Q: What are the two sequences?

A: The target, an RNA-binding protein from the FCB group of bacteria: MRNSERKPEPEQINKILSKIVSSKALKKGIINVRIEDLWKKVMGENVGKYTQKVEYKNSTLYVYLSSSVLRSELSYGTDKIISLLNSEIGENTISKIIFT

The starting design, a 93-residue minibinder: MYSIIEIIKEMKEELLKEIEKKAEKLGLTEEEKEEVEALVGARIILIFGDPGDDPPEVFEEIYKEVLKYAHKLINRIKKKKKKKKKKKEKKKH

Q: Where do they meet?

A: The site is helical, spanning roughly target residues 41–50 and 69–88. The binder's second helix lies across target N46, Y50, L70, E73 and L74, while its first reaches M43 and L84. All structures and binding effects here are computed, with nothing measured.

Q: Up, down or flat: how do L16→I, L39→F and R43→K together affect binding?

A: Down, by prediction. In the second helix, binder L39 packs against target V69 and L70, and R43 forms a salt bridge with target E73. First-helix L16 only grazes the target. The candidate has no reliable pose, so the cause is unclear.

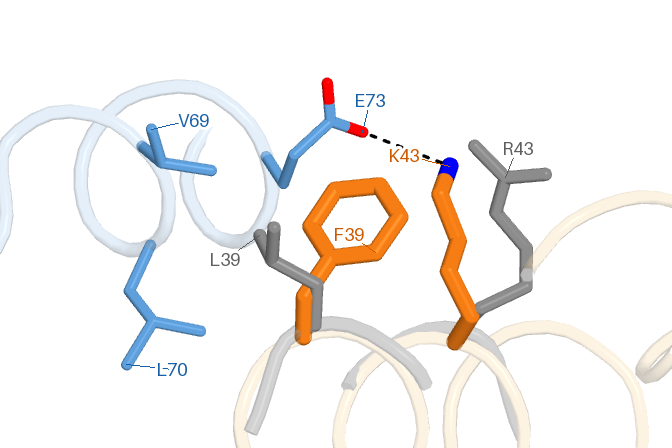
L39→F and R43→K near target V69, L70 and E73, with old side chains gray, new ones orange and target residues blue. Each close-up shows one of several predicted models, with close polar atoms joined by dashes; only those that persist from model to model count as bonds in the text.

Q: Is K12→I with P51→I beneficial, detrimental or neutral?

A: Strongly detrimental in the prediction, with no dependable pose. Binder K12 hydrogen-bonds to the backbone of target M43, which an isoleucine side chain cannot do. That may matter, though replacing the loop proline could too.

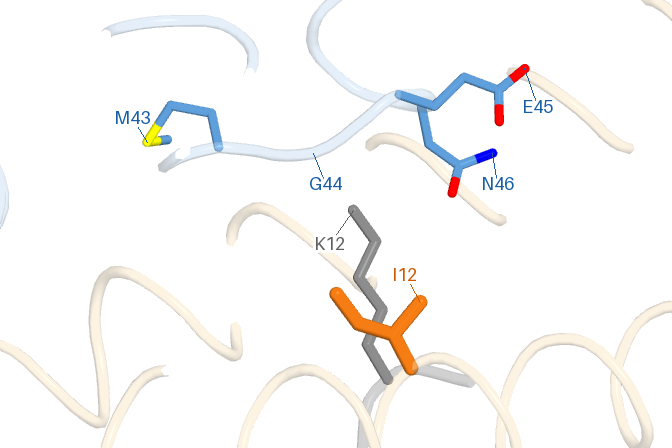
K12→I, overlaid on the earlier pose, near target M43, G44, E45 and N46.

Q: Does K12→R with L46→I strengthen the binder's hold?

A: Yes, predicted binding rises greatly, and this becomes the parent sequence. Binder R12 only brushes target residues 42–44 and N46. Binder I46 keeps leucine's contacts with target E73, G77 and K80 but loses I81, while binder L16 settles against target N46. These shifts don't readily explain the gain.

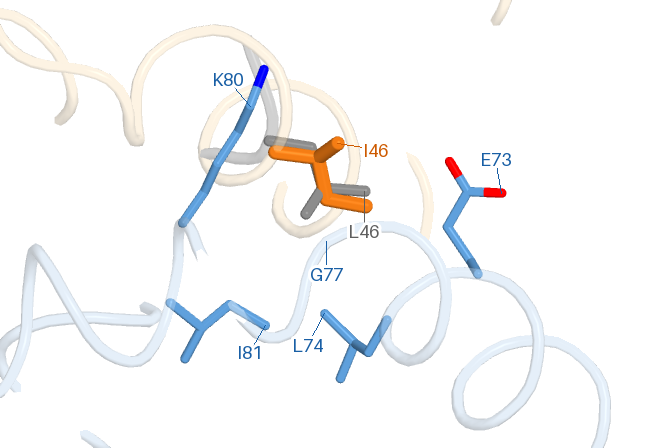
L46→I beside target E73, L74, G77, K80 and I81.

Q: What verdict would you give I4→L with L16→F?

A: Neutral; predicted binding is flat, so the parent sequence stays. Both first-helix positions remain hydrophobic and keep their partners, target L84 and N46 respectively.

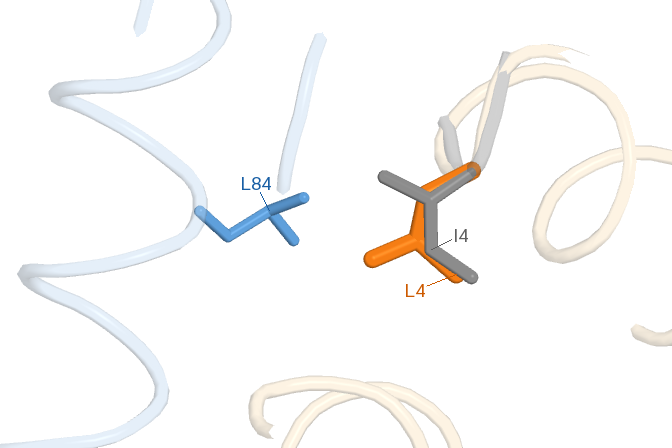
I4→L beside target L84, with the old binder overlaid on the new pose.

Q: Is the candidate with A38→K and P51→A stronger or weaker than the parent sequence?

A: Weaker, as modelled. Binder A38 sits against target N46 and Y50. Lysine keeps Y50 and reaches target L70 and S67, hydrogen-bonding to the latter, but binder E35 and E37 lose their hydrogen bonds to the target. The long side chain may displace the helix, although the loop swap could contribute.

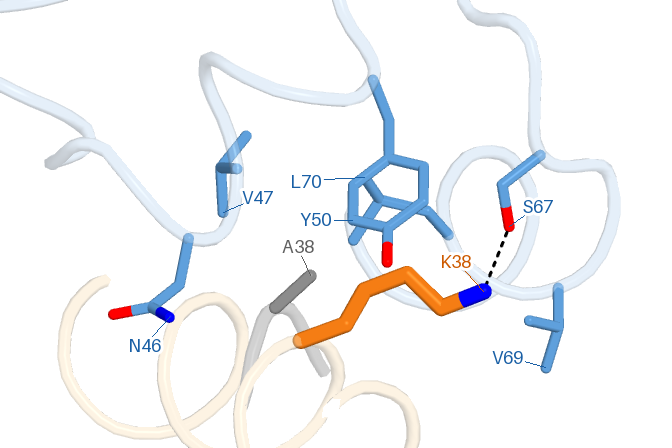
A38→K among target N46, V47, Y50, S67, V69 and L70.

Q: Imagine changing only E37→M, F48→L and Y69→F. How would affinity compare?

A: Predicted affinity is comparable, and the swaps are dropped. Methionine still rests on target N46 without glutamate's hydrogen bond, suggesting that bond is dispensable. The other two positions make little or no contact.

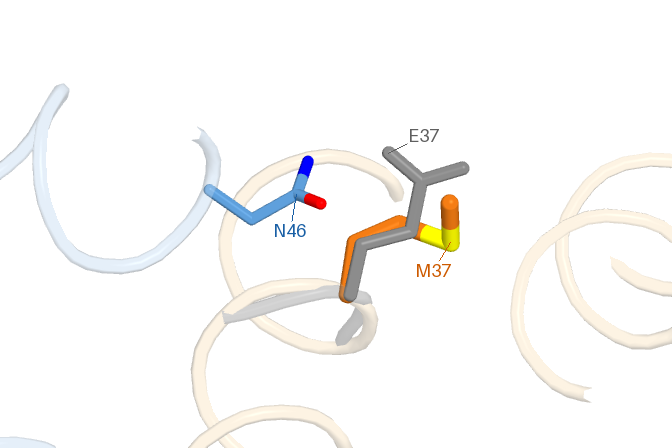
E37→M beside target N46.

Q: Up, down or flat for A42→S with R43→T?

A: Sharply down in the prediction, with no trustworthy pose. Serine puts a hydroxyl where binder A42 meets hydrophobic target L74, and threonine cannot form a salt bridge with target E73. Either could hurt.

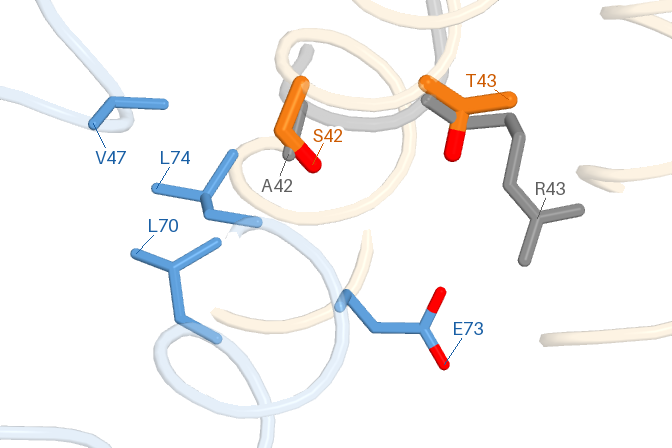
A42→S and R43→T near target V47, L70, E73 and L74.

Q: Which label fits L16→Q with I45→D: beneficial, detrimental or neutral?

A: Very detrimental, as computed, and the pose is uncertain. Binder I45, in the second helix, lies against target M43 and L84, where burying a charge is probably costly. Glutamine also makes binder position 16, beside target N46, polar.

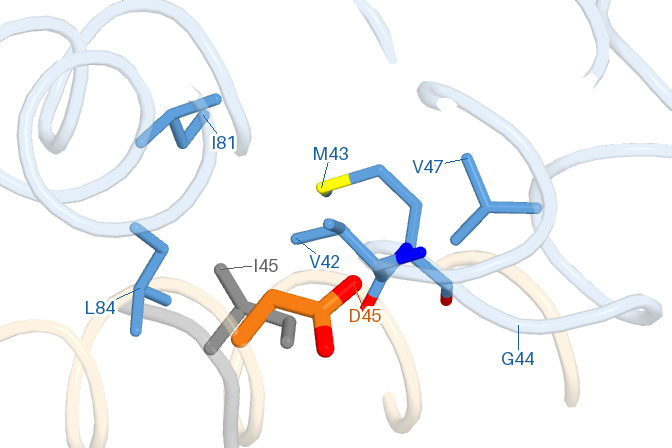
I45→D, overlaid on the earlier pose, near target V42, M43, G44, V47, I81 and L84.

Q: Does I5→L with E34→I tighten the hold?

A: Yes, predicted binding strengthens, and both swaps join the parent sequence. Binder L5 keeps target V42 and adds E88. Binder I34 gives up a salt bridge with target K49 but packs against that lysine and N46, and binder A38 gains target V47. The new packing may outweigh the bridge and a few contacts lost elsewhere.

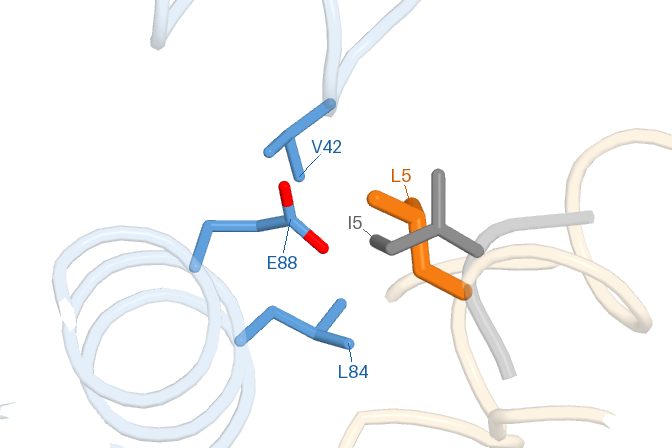
I5→L near target V42, L84 and E88.

Q: What is the verdict on G41→N with A42→G?

A: Highly unfavourable; predicted binding falls. Asparagine adds a hydrogen bond to the backbone of target M43, but binder position 42, stripped of its methyl group, now hardly meets target L74. Lost packing, a looser helix or crowding by asparagine could be responsible.

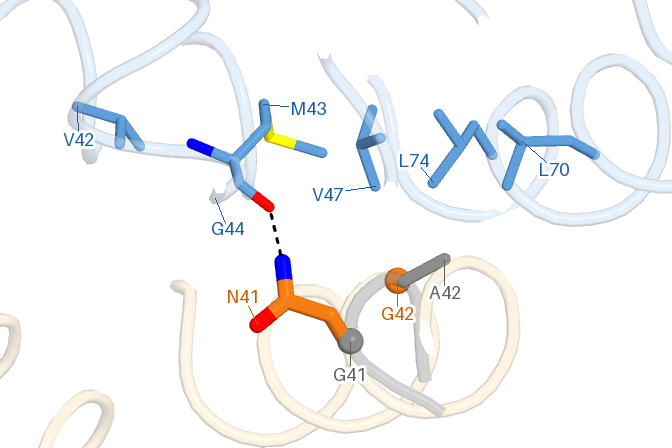
G41→N and A42→G near target V42, M43, G44, V47, L70 and L74.

Q: Does E35→L with E37→L make a stronger binder or a weaker one?

A: A much weaker one by prediction, lacking a reliable pose. Binder E35 skims target Y50, and E37 hydrogen-bonds to target N46. The methionine candidate tolerated losing that bond, so leucine's shape or the removal of two charges seems a likelier cause.

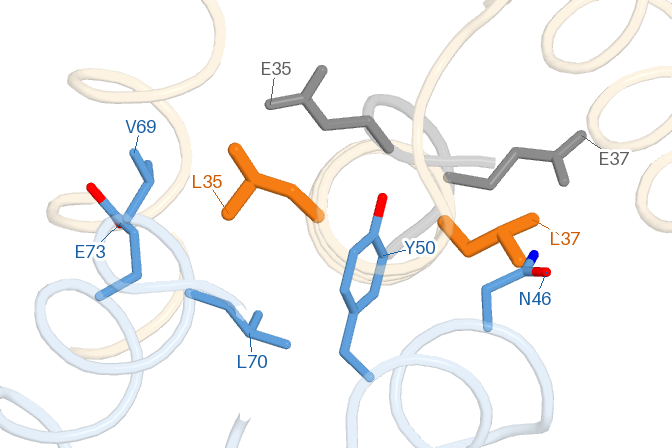
E35→L and E37→L, overlaid on the earlier pose, near target N46, Y50, V69, L70 and E73.

Q: How would affinity compare with just I8→E and R43→K?

A: Predicted affinity is far lower. Lysine preserves the salt bridge with target E73, but glutamate abandons binder I8's packing on target L84, and binder L5 loses its contacts too. This suggests that the first helix needs a hydrophobic anchor, though neither swap is tested alone.

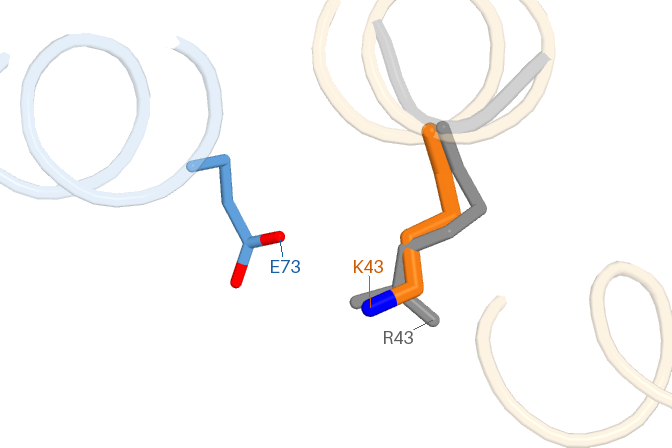
R43→K beside target E73.

Q: Up, down or flat for L28→F, E37→A and I45→V?

A: Up, as predicted, giving a new parent sequence. Binder A37 stays against target N46 without the hydrogen bond, and V45 keeps target V42 and M43 while releasing L84. Binder G49 gains a backbone hydrogen bond with that leucine, while F28, in a loop, makes no steady contact. Smaller side chains may seat the helix better, but the credit can't be divided.

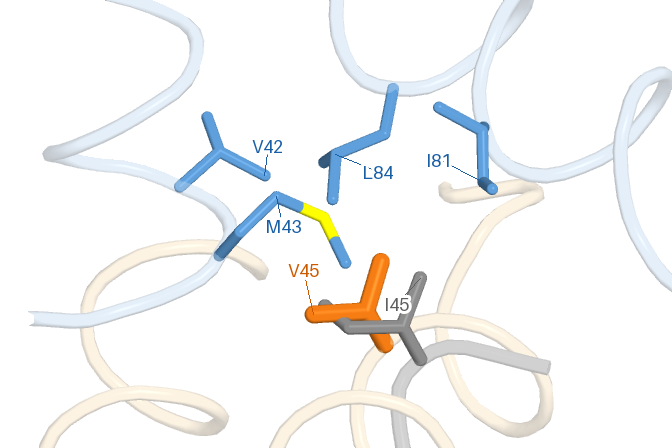
I45→V near target V42, M43, I81 and L84.

Q: Are M11→A, D53→Q and Y69→I together beneficial, detrimental or neutral?

A: Heavily detrimental in the prediction. Binder M11 and D53 have no steady target contact, and third-helix Y69 merely brushes target E73, which isoleucine no longer does. Binder R12 and G49 also lose contacts, so the swaps may disturb the binder's own fold.

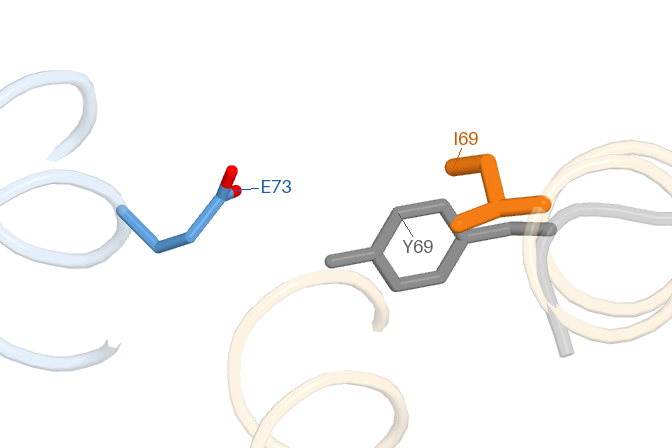
Y69→I near target E73.

Q: Do A37→L, L39→M and A42→L strengthen the hold?

A: No, predicted binding gets much weaker, with no dependable pose. The two alanines face target N46 and L74, where leucines may crowd the interface. Methionine also changes the shape offered to target V69 and L70.

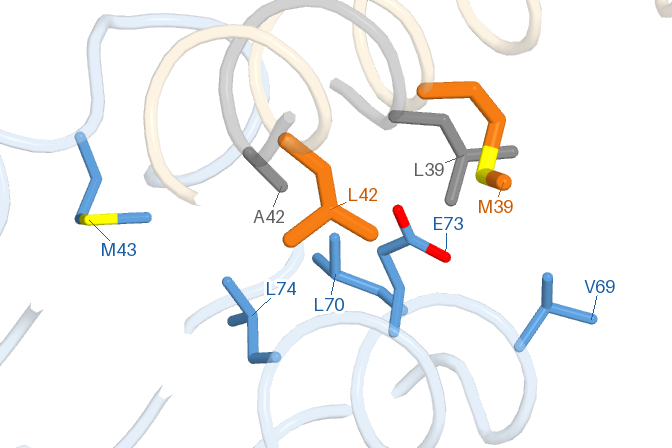
L39→M and A42→L, overlaid on the earlier pose, near target M43, V69, L70, E73 and L74.

Q: What verdict does A42→R with G49→L get?

A: Very unfavourable; predicted binding drops and the pose is unresolved. Arginine brings bulk and charge to the spot facing target L74, a plausible cause. Leucine also adds bulk where binder G49 meets the backbone of target L84.

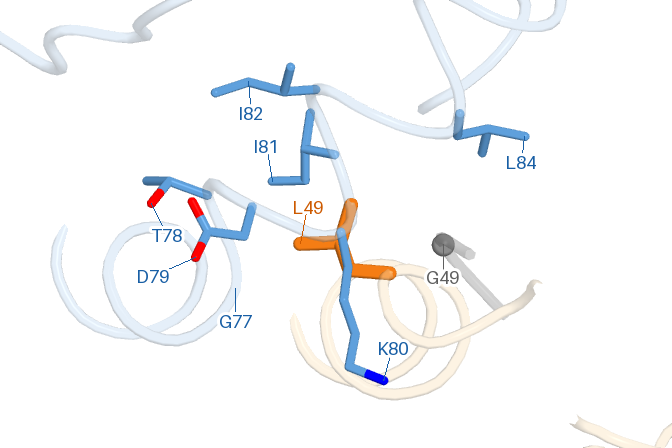
G49→L, overlaid on the earlier pose, near target G77, T78, D79, K80, I81, I82 and L84.

Q: Stronger or weaker with S3→T and G49→M?

A: Neither; it is predicted to bind equivalently, so the parent sequence stands. Binder position 3 stays off the target. Methionine loses the backbone bond to target L84 and grazes K80, which gains a hydrogen bond from binder F48's backbone. Glycine appears not to be essential here.

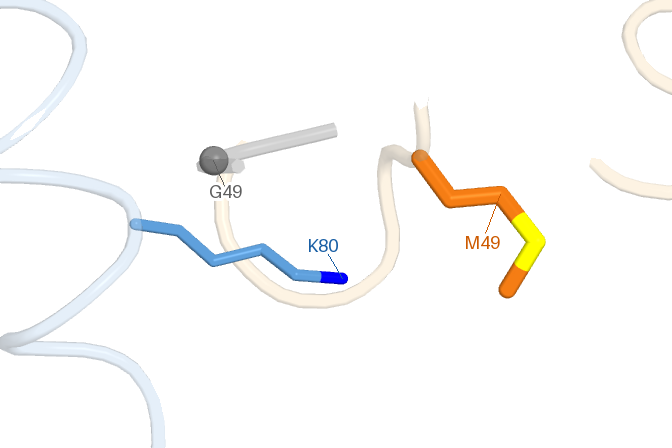
G49→M near target K80, with the old binder overlaid on the new pose.

Q: With only S3→T and D50→E, how would affinity compare?

A: Predicted affinity is roughly unchanged, and neither swap is kept. Either acid in this binder loop just skims target K80 and S83. Binder G49's backbone bond disappears, again at no apparent cost.

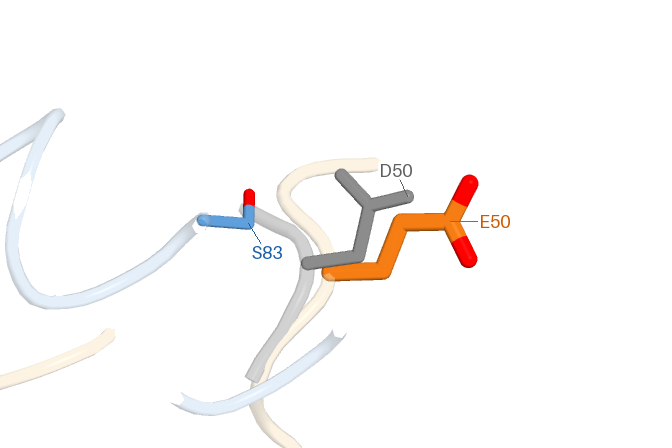
D50→E beside target S83.

Q: Which design comes out best?

A: The one carrying I5→L, K12→R, L28→F, E34→I, E37→A, I45→V and L46→I, which has a confidently modelled interface and is predicted to bind far better than the start: MYSILEIIKEMREELLKEIEKKAEKLGFTEEEKIEVAALVGARIVIIFGDPGDDPPEVFEEIYKEVLKYAHKLINRIKKKKKKKKKKKEKKKH

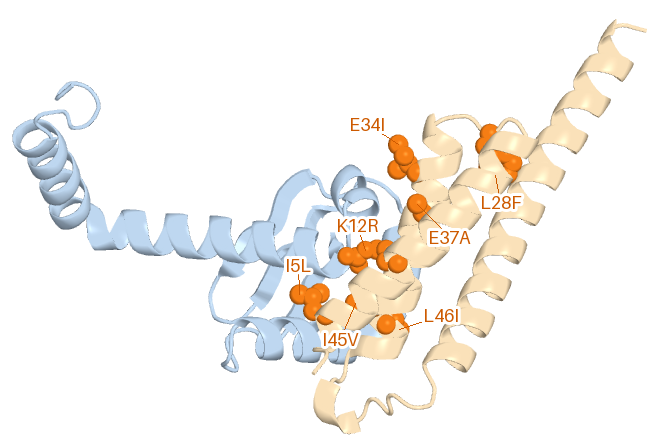
The final complex, with the target pale blue, the binder pale orange and side chains that differ from the start as orange spheres.

Q: What does this target want from a binder?

A: The predictions favor a hydrophobic face with a few polar anchors. On the binder's first helix, that means L5 against target K41, V42 and E88, I8 against target L84, and R12 hydrogen-bonding to the backbone of target K41 and V42.

On the second helix, they favor alanines at binder 37, 38 and 42, facing target N46, Y50 and L74. Aliphatic side chains fill the rest: I34 on target K49 and Y50, L39 on V69 and L70, V45 on V42 and M43, and I46 on E73, L74 and G77. Binder R43 supplies a positive charge for target E73.

Because the swaps come in groups, the warnings are inferences. Avoid acids at binder 8 and 45, lysine at 38, leucine at 37 and stripping down residues such as M11 and Y69 that may support the fold. Above all, keep A42, since every candidate that replaces it is predicted to bind far worse.